Designing a Nanobody Against SpoVG

The surface of the putative septation protein SpoVG covered by this nanobody is mostly one side of a helix, where acidic and polar side chains alternate with leucines. The target's amino terminus lies at one edge of the site, and a short strand with its preceding loop lies at another.

Target sequence: MEITKIEIRPMQNEGNLKAFCSVIFDNVFIVHSVKVIEGRNGLFVAMPSRKENNGEFRDIAHPIDNSFRLSLEEQVLHRYQEEIGHSHNGLSAHIITEDVKI

Starting nanobody: QVQLQESGGGLVQAGGSLRLSCAASGNISDFLSLGWYRQAPGKEREFVAGIRGDTTAYADSVKGRFTISRDNAKNTVYLQMNSLKPEDTAVYYCAARPRRGSQFYWGQGTQVTVSS

A model of the two together, with the target as the first chain:
């Protein structure tokens, strides 16, 4: 299973929710409402979820394989970084503001 | 402050092998994950392989042919590329994601050219 396209919609306001994302798999299946969230240890990717009657949230779509979970998170966060205009850190930082094309 | 430097790229015939290395100037254990991306001319940069702890991940196009590994003593990440195809021709970038923050660190890239 290959991730073939990632659409990023950055949030422009304060808060831990940084972006809504849509992820296309094998050019044939899309998952909406994937999220980039700032947690205590940095950014992570949250899958779409539903609040159940007991008040708990459960993911309605998620990776079941750890290798695929790693791949999904890395690719979504890479696309998020490109969308907000950062491509380098450390010695040669440059803000890329024209790389928004989804 | 971290610098990443790729090496081991070059020209190779189809079916051949290359091993890419990524040397880090900082402590490699300070990263949550390390990986390899590639960019062919006229295409977007794409994920190739990643490593986090003992978990590895690969793009479907390279599974079974490429192997990512790390050597903490040498502060280096490797990409062993076997059974190379012309479609693997690209600039290969080492990437590191910190345990804290949101920014990726990138190397300068190394060219891999696979001739038919």
């Amino acid at each position: 299973m290959e991730i073939t396209k990632i659409e990023i919609r950055p949030m422009q306001n304060e808060g831990n929710l940084k972006a809504f994302c849509s992820v296309i798999f094998d050019n044939v299946f899309i998952v909406h409402s994937v999220k980039v969230i700032e947690g205590r240890n940095g950014l992570f990717v949250a899958m779409p979820s539903r609040k159940e009657n007991n008040g708990e949230f459960r993911d309605i779509a998620h990776p079941i394989d750890n290798s695929f979970r790693l791949s999904l998170e890395e690719q979504v966060l890479h696309r998020y970084q490109e969308e907000i205009g950062h491509s380098h850190n450390g010695l040669s930082a440059h803000i890329i503001t024209e790389d928004v094309k989804i | 402050q971290v610098q990443l430097q790729e090496s081991g790229g070059g020209l190779v015939q189809a079916g051949g092998s290359l091993r890419l290395s990524c040397a880090a100037s900082g402590n490699i254990s300070d990263f949550l994950s390390l990986g390899w991306y590639r960019q062919a001319p006229g295409k977007e940069r794409e994920f190739v392989a990643g490593i986090r702890g003992d978990t590895t991940a690969y793009a479907d196009s390279v599974k079974g042919r490429f192997t990512i590994s790390r050597d903490n003593a040498k502060n280096t990440v490797y990409l062993q590329m076997n059974s190379l195809k012309p479609e693997d021709t690209a600039v290969y970038y080492c990437a590191a994601r910190p345990r804290r923050g949101s920014q990726f660190y990138w190397g300068q890239g190394t060219q891999v050219t696979v001739s038919s």

Residues are numbered sequentially along each chain, not by an antibody convention. The target helix presents Asn66, Ser67, Leu70, Ser71, Glu73, Glu74, Gln75, Leu77, His78 and Gln81. The binder meets it with all three complementarity-determining regions (CDRs) and several framework residues. Every structure and every effect on binding described here is computed, and none has been tested by experiment. Each trial alters the best design so far, called the incumbent, and is compared with it.

Trial 1. The change F104W replaces a phenylalanine in the binder's CDR3 that rests against the target's Leu77 and His78. It is a predicted gain for binding, and the variant becomes the incumbent. Trp104 keeps both partners, although framework Tyr37 loses its hydrogen bond to the backbone of target Glu74. The broader indole ring probably covers the leucine and histidine more fully.

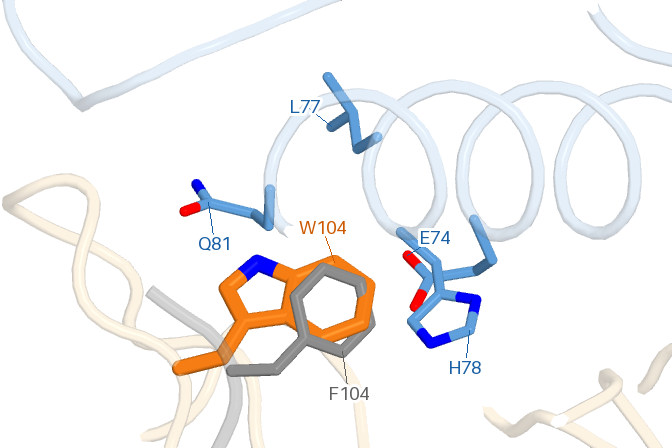
F104W beside target Glu74, Leu77, His78 and Gln81, with the old side chain gray, the new one orange and target residues blue, as in all the close-ups. In every panel, a dashed line is a polar contact in that particular model; the description keeps to bonds found in a majority of the models.

Trial 2. S33K alters a CDR1 serine that hydrogen-bonds to the target's Glu74. For this change, predicted binding is much lower, and Ser33 stays. The model cannot place the variant on the target with confidence. A lysine might seem a natural partner for glutamate, but its long chain probably does not fit where a small hydroxyl already reaches the acid.

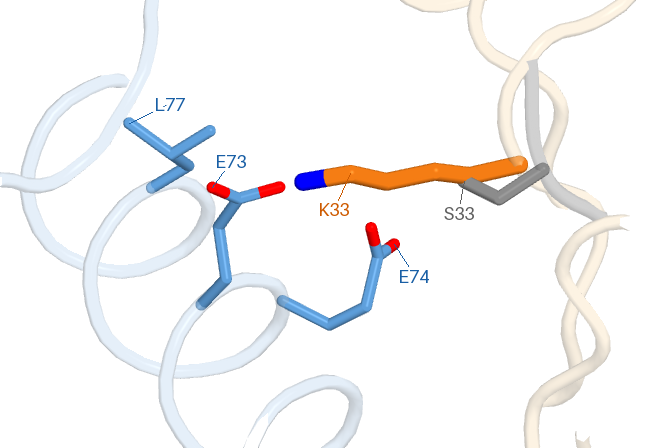
S33K, superimposed on the earlier pose, with target Glu73, Glu74 and Leu77.

Trial 3. W104V exchanges the binder's tryptophan, which lies on target Leu77 and His78, for valine. The variant shows a large loss of predicted affinity and is discarded. No reliable binding arrangement emerges. Valine is hydrophobic but short, and it presumably cannot span a patch that either aromatic ring covers.

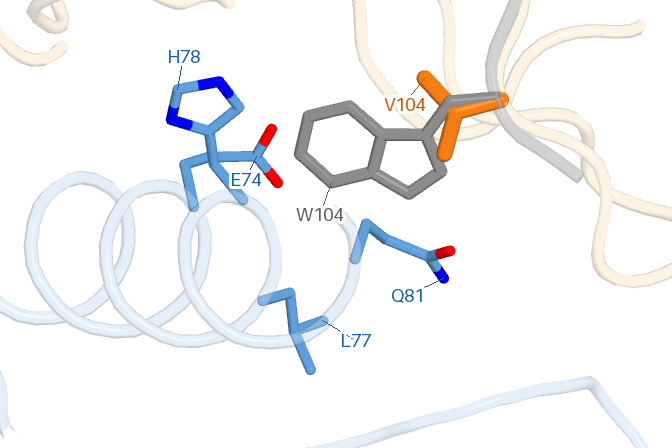
W104V, superimposed on the earlier pose, with target Glu74, Leu77, His78 and Gln81.

Trial 4. G50N/R97K makes two changes. Gly50 in CDR2 only grazes the target's Leu70, whereas Arg97 in CDR3 forms salt bridges with target Glu73 and Glu74 and a hydrogen bond to the backbone of Leu43. The pair seems to diminish modeled affinity sharply, and neither change is kept. The variant's placement is uncertain. Lysine retains the charge but lacks the forked guanidinium group that lets arginine serve several partners, and asparagine may crowd the helix. Either could be responsible.

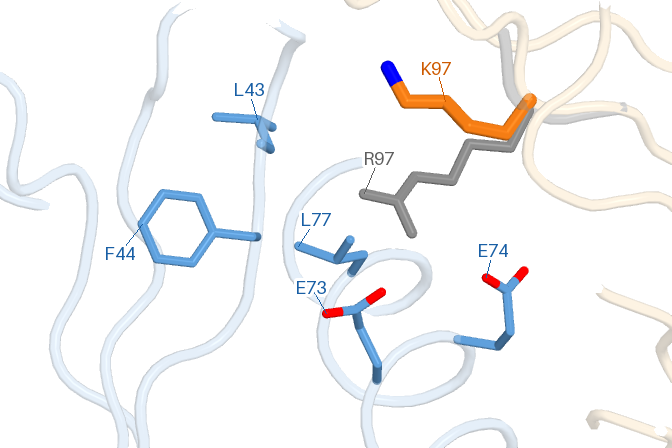
R97K, superimposed on the earlier pose, with target Leu43, Phe44, Glu73, Glu74 and Leu77.

Trial 5. G50K/G101L replaces two binder glycines: Gly50, at the edge of target Leu70, and Gly101 in CDR3, which brushes target Asn41, Gly42 and Leu43. As a result, much predicted affinity is lost, and the incumbent stands. The model finds no convincing complex. A glycine can mark either a tight space or a backbone turn that other residues adopt poorly, but the effects of these two changes cannot be separated.

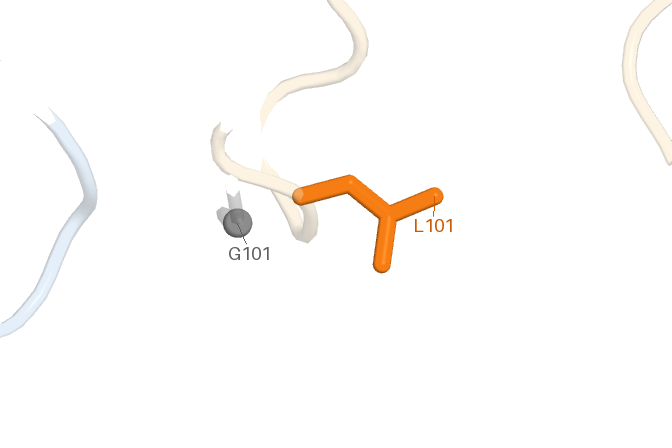
G101L, superimposed on the earlier pose, with no target residue near enough to be drawn.

Trial 6. S102W alters a CDR3 serine that touches the target's Leu43 and hydrogen-bonds through its backbone to target Gln81. The change is a predicted loss for binding and is not adopted. With no dependable pose, the new contacts are unknown. The bulky ring may disturb the way the loop settles between the target's strand and helix.

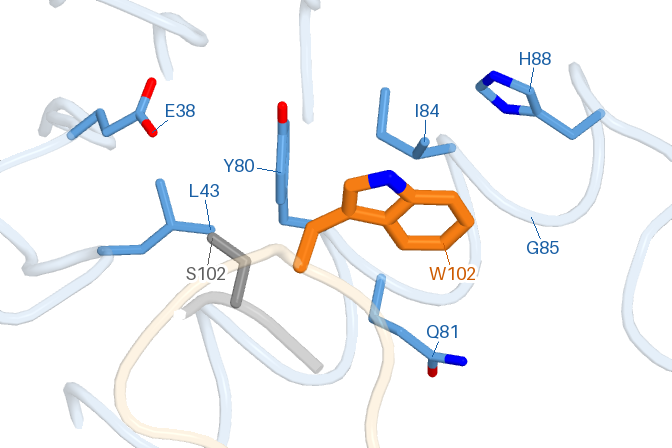
S102W with target Glu38, Leu43, Tyr80, Gln81, Ile84, Gly85 and His88.

Trial 7. G50S puts serine in place of the CDR2 glycine that makes only glancing contact with target Leu70. For this change, predicted binding is much higher, and the variant becomes the incumbent. Ser50 packs against the target's Leu70 and Glu74 and hydrogen-bonds to the glutamate, while binder Trp104 also comes into contact with Glu74. Serine appears small enough to fill the gap without crowding it, and it supplies a donor for the acid. The earlier asparagine and lysine are both larger, although neither was tested alone.

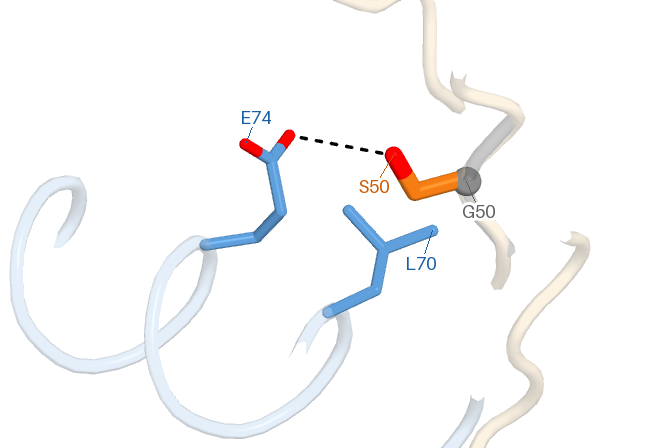
G50S with target Leu70 and Glu74, the old binder superimposed on the new pose.

Trial 8. G101Y changes only the CDR3 glycine that skirts target Asn41, Gly42 and Leu43. The variant shows a large drop in predicted affinity, so Gly101 remains. The binder no longer docks in a well-defined way. Together with the leucine variant in trial 5, this suggests that the loop needs glycine's flexibility or small size here.

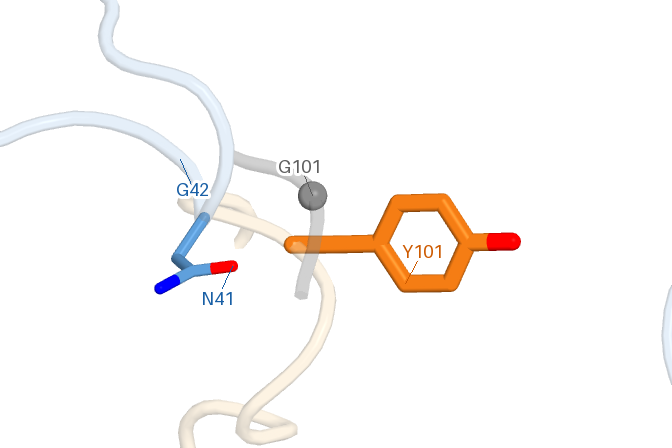
G101Y, superimposed on the earlier pose, with target Asn41 and Gly42.

Trial 9. S33T adds a methyl group to the CDR1 serine that hydrogen-bonds to target Glu74. It seems to diminish modeled affinity greatly and is set aside. Again no trustworthy pose is found. Because threonine keeps the hydroxyl, its branched shape is the likely difficulty. The results for lysine and threonine both point to a position with little spare room.

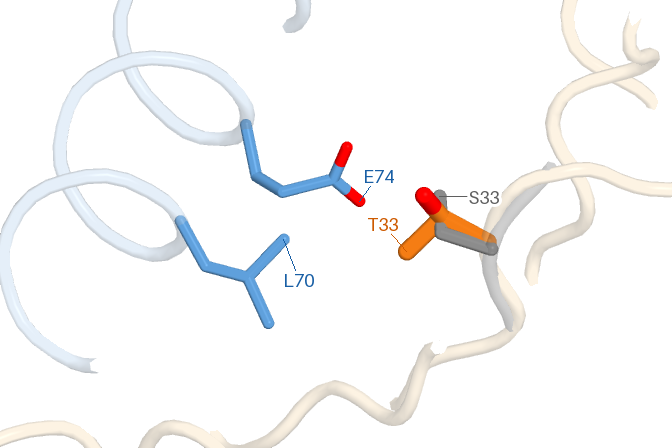
S33T, superimposed on the earlier pose, with target Leu70 and Glu74.

Trial 10. R100Y replaces a CDR3 arginine that makes only slight contact with the target's Asn41. As a result, predicted affinity is lost, and Arg100 is retained. Tyr100 does pack against Asn41, so the contacts do not explain the outcome. One possibility is that removing a positive charge weakens the general attraction to this acidic site.

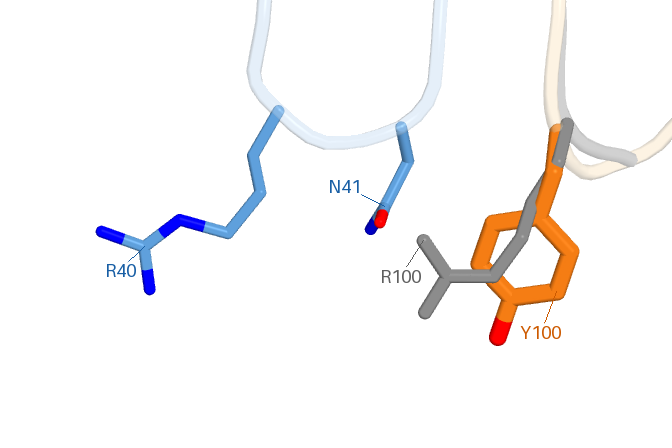
R100Y with target Arg40 and Asn41.

Trial 11. A59K lengthens an alanine at the end of CDR2 that has no steady contact with the target. It is a predicted gain for binding and joins the incumbent. Lys59 forms a salt bridge with target Glu2, and the binder's neighboring Asp60 packs against target Met1. The lysine probably helps both by reaching a new partner and by offsetting the repulsion between Asp60 and Glu2.

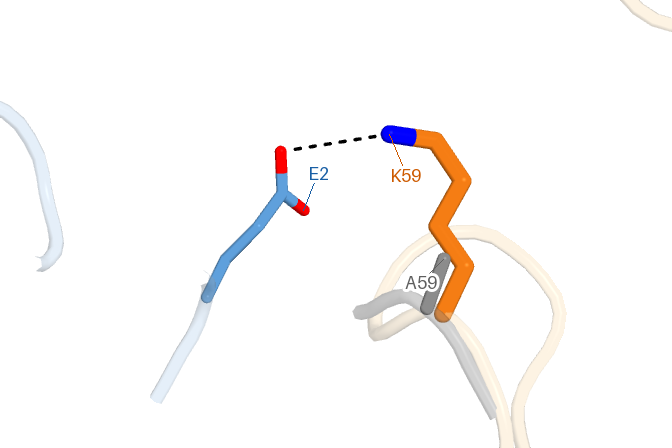
A59K with target Glu2.

Trial 12. L32K/T55L combines changes in two loops. Leu32 in CDR1 has no lasting target contact, and Thr55 in CDR2 lies against target Asn66 and Leu70. For the pair, predicted binding is higher, and both changes are carried forward. Lys32 still has no steady partner, while Leu55 keeps the threonine's contacts and adds target Ser67. Binder Arg97 gains packing against Glu73 and Leu77, and binder Arg100 hydrogen-bonds to the backbone of target Arg40. In exchange, the binder's Ser102 leaves Leu43, and its Asp60 loses a hydrogen bond to the backbone of Glu2 but also moves away from the like charge of target Asp26. Better nonpolar packing by Leu55 is plausible, but the charge or loop shape brought by Lys32 may also contribute.

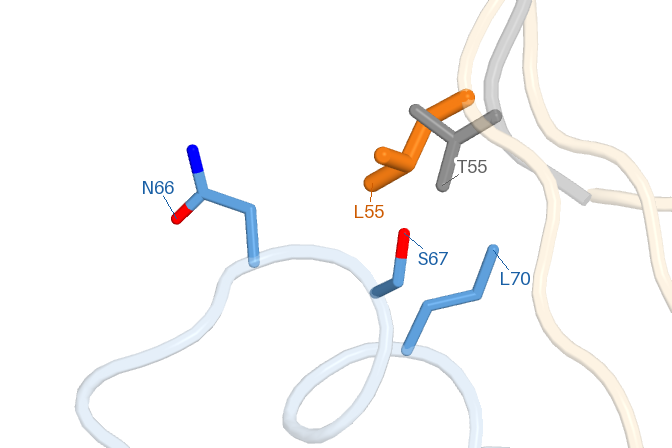
T55L with target Asn66, Ser67 and Leu70.

Trial 13. S50T/Y105F alters binder Ser50, which in the current model packs against target Glu74, and CDR3 Tyr105, which makes no steady contact. The variant shows about the same predicted affinity, so the incumbent is unchanged. Thr50 touches target Leu70 and Glu74 and hydrogen-bonds to the latter, while Phe105 has no steady partner. Binder Arg97 loses its packing against Glu73, and binder Arg100 its bond to Arg40. These shifts may cancel. At least in this pairing, position 50 accepts the extra methyl group that position 33 does not.

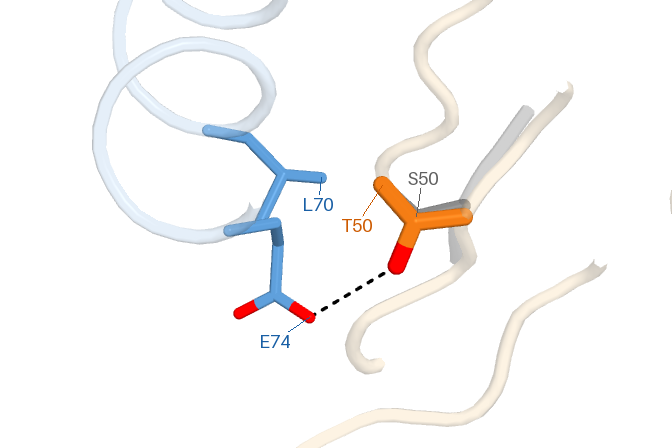
S50T with target Leu70 and Glu74.

Trial 14. S50K/W104Q replaces the binder's serine beside target Glu74 and its tryptophan, which now covers target Leu77, His78 and Gln81. The pair seems to diminish modeled affinity severely and is dropped. The model cannot settle on a binding geometry. Lysine may overfill the space at position 50, and glutamine gives up the aromatic surface at 104. Both explanations fit earlier trials, but neither is isolated here.

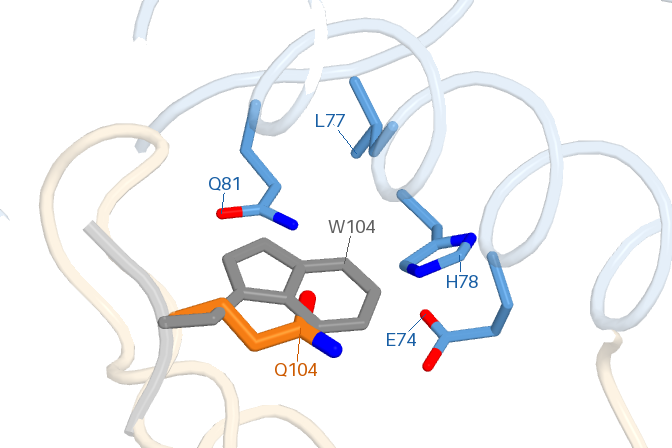
W104Q, superimposed on the earlier pose, with target Glu74, Leu77, His78 and Gln81.

Trial 15. L55Y substitutes tyrosine for the CDR2 leucine that sits on target Asn66, Ser67 and Leu70. As a result, a great deal of predicted affinity is lost, and Leu55 stays. The binder shifts on the target, and Tyr55 touches only Asn66. Binder Ser50 loses its packing against Glu74, Arg97 its packing against Glu73, and Arg100 its bond to the target's Arg40. The long, rigid ring probably cannot nestle where threonine and leucine fit, and the misfit appears to spread across the interface.

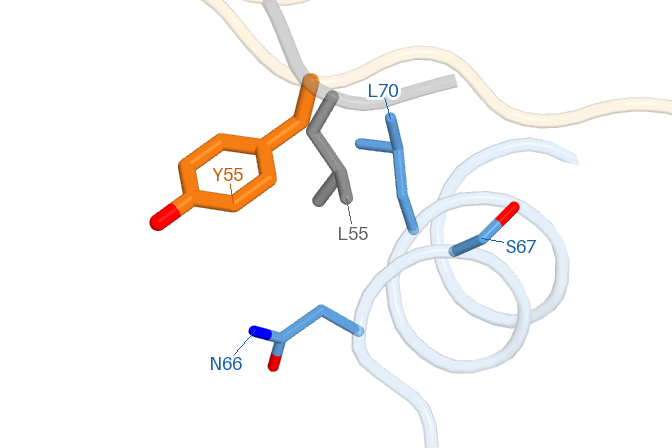
L55Y with target Asn66, Ser67 and Leu70.

Trial 16. A57P replaces a CDR2 alanine tucked against the target's Ser67, Leu70 and Ser71. It is a large predicted loss for binding and is not kept. The resulting complex is too uncertain to interpret. Proline restricts the backbone and removes an amide hydrogen, which could distort this stretch, including the backbone hydrogen bond from binder Thr56 to target Ser67.

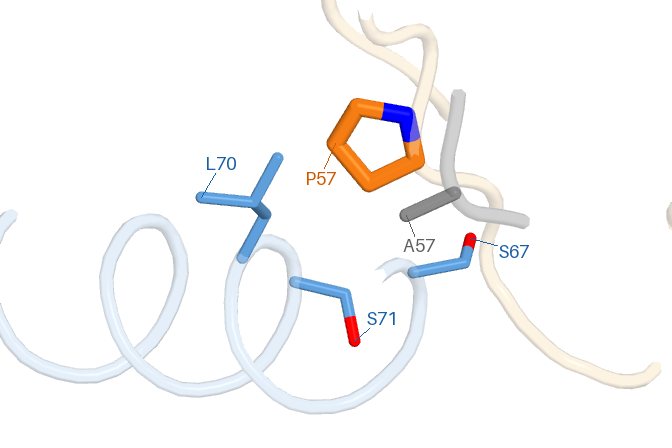
A57P, superimposed on the earlier pose, with target Ser67, Leu70 and Ser71.

The best design overall is the incumbent from trial 12, carrying L32K/G50S/T55L/A59K/F104W. Its interface is modeled with confidence, and it is predicted to bind far better than the starting nanobody.

Final nanobody: QVQLQESGGGLVQAGGSLRLSCAASGNISDFKSLGWYRQAPGKEREFVASIRGDLTAYKDSVKGRFTISRDNAKNTVYLQMNSLKPEDTAVYYCAARPRRGSQWYWGQGTQVTVSS

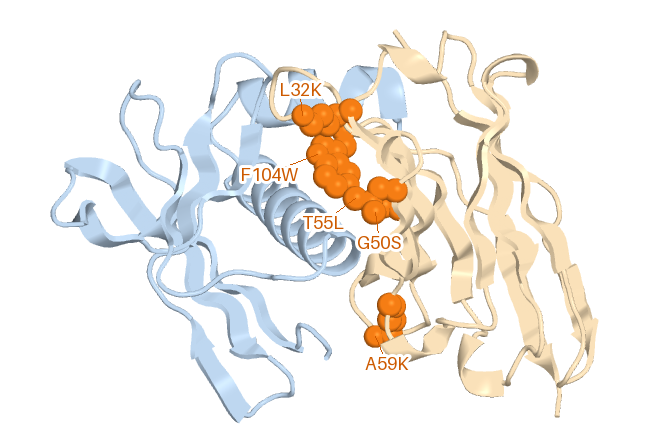
The whole final complex, with the target pale blue, the binder pale orange and the side chains that differ from the start shown as orange spheres.

The predictions favor a binder that meets the acidic middle of the SpoVG helix with small hydroxyl groups and arginines. Binder Ser33 and Ser50 sit against target Glu74; threonine appears tolerable at 50 but not at 33. Arg97 pairs with both Glu73 and Glu74, and Arg52, which is never varied, pairs with Glu73. On one side of this center, the target's Leu77, His78 and Gln81 suit a broad aromatic residue at binder position 104, preferably tryptophan, with framework Tyr37, Arg45 and Trp106 also lying against His78. On the other side, target Asn66, Ser67, Leu70 and Ser71 suit compact residues such as Leu55 and Ala57. At the edges, the models favor lysine at 59, within reach of target Glu2, and arginine at 100, beside the backbone of target Arg40.

The predictions argue against long side chains at binder position 33 and probably at 50, tyrosine at 55 or 100, proline at 57, bulk at 101 or 102, and loss of the aromatic ring at 104. On this acidic surface, added positive charge appears useful only where there is room for the side chain that carries it.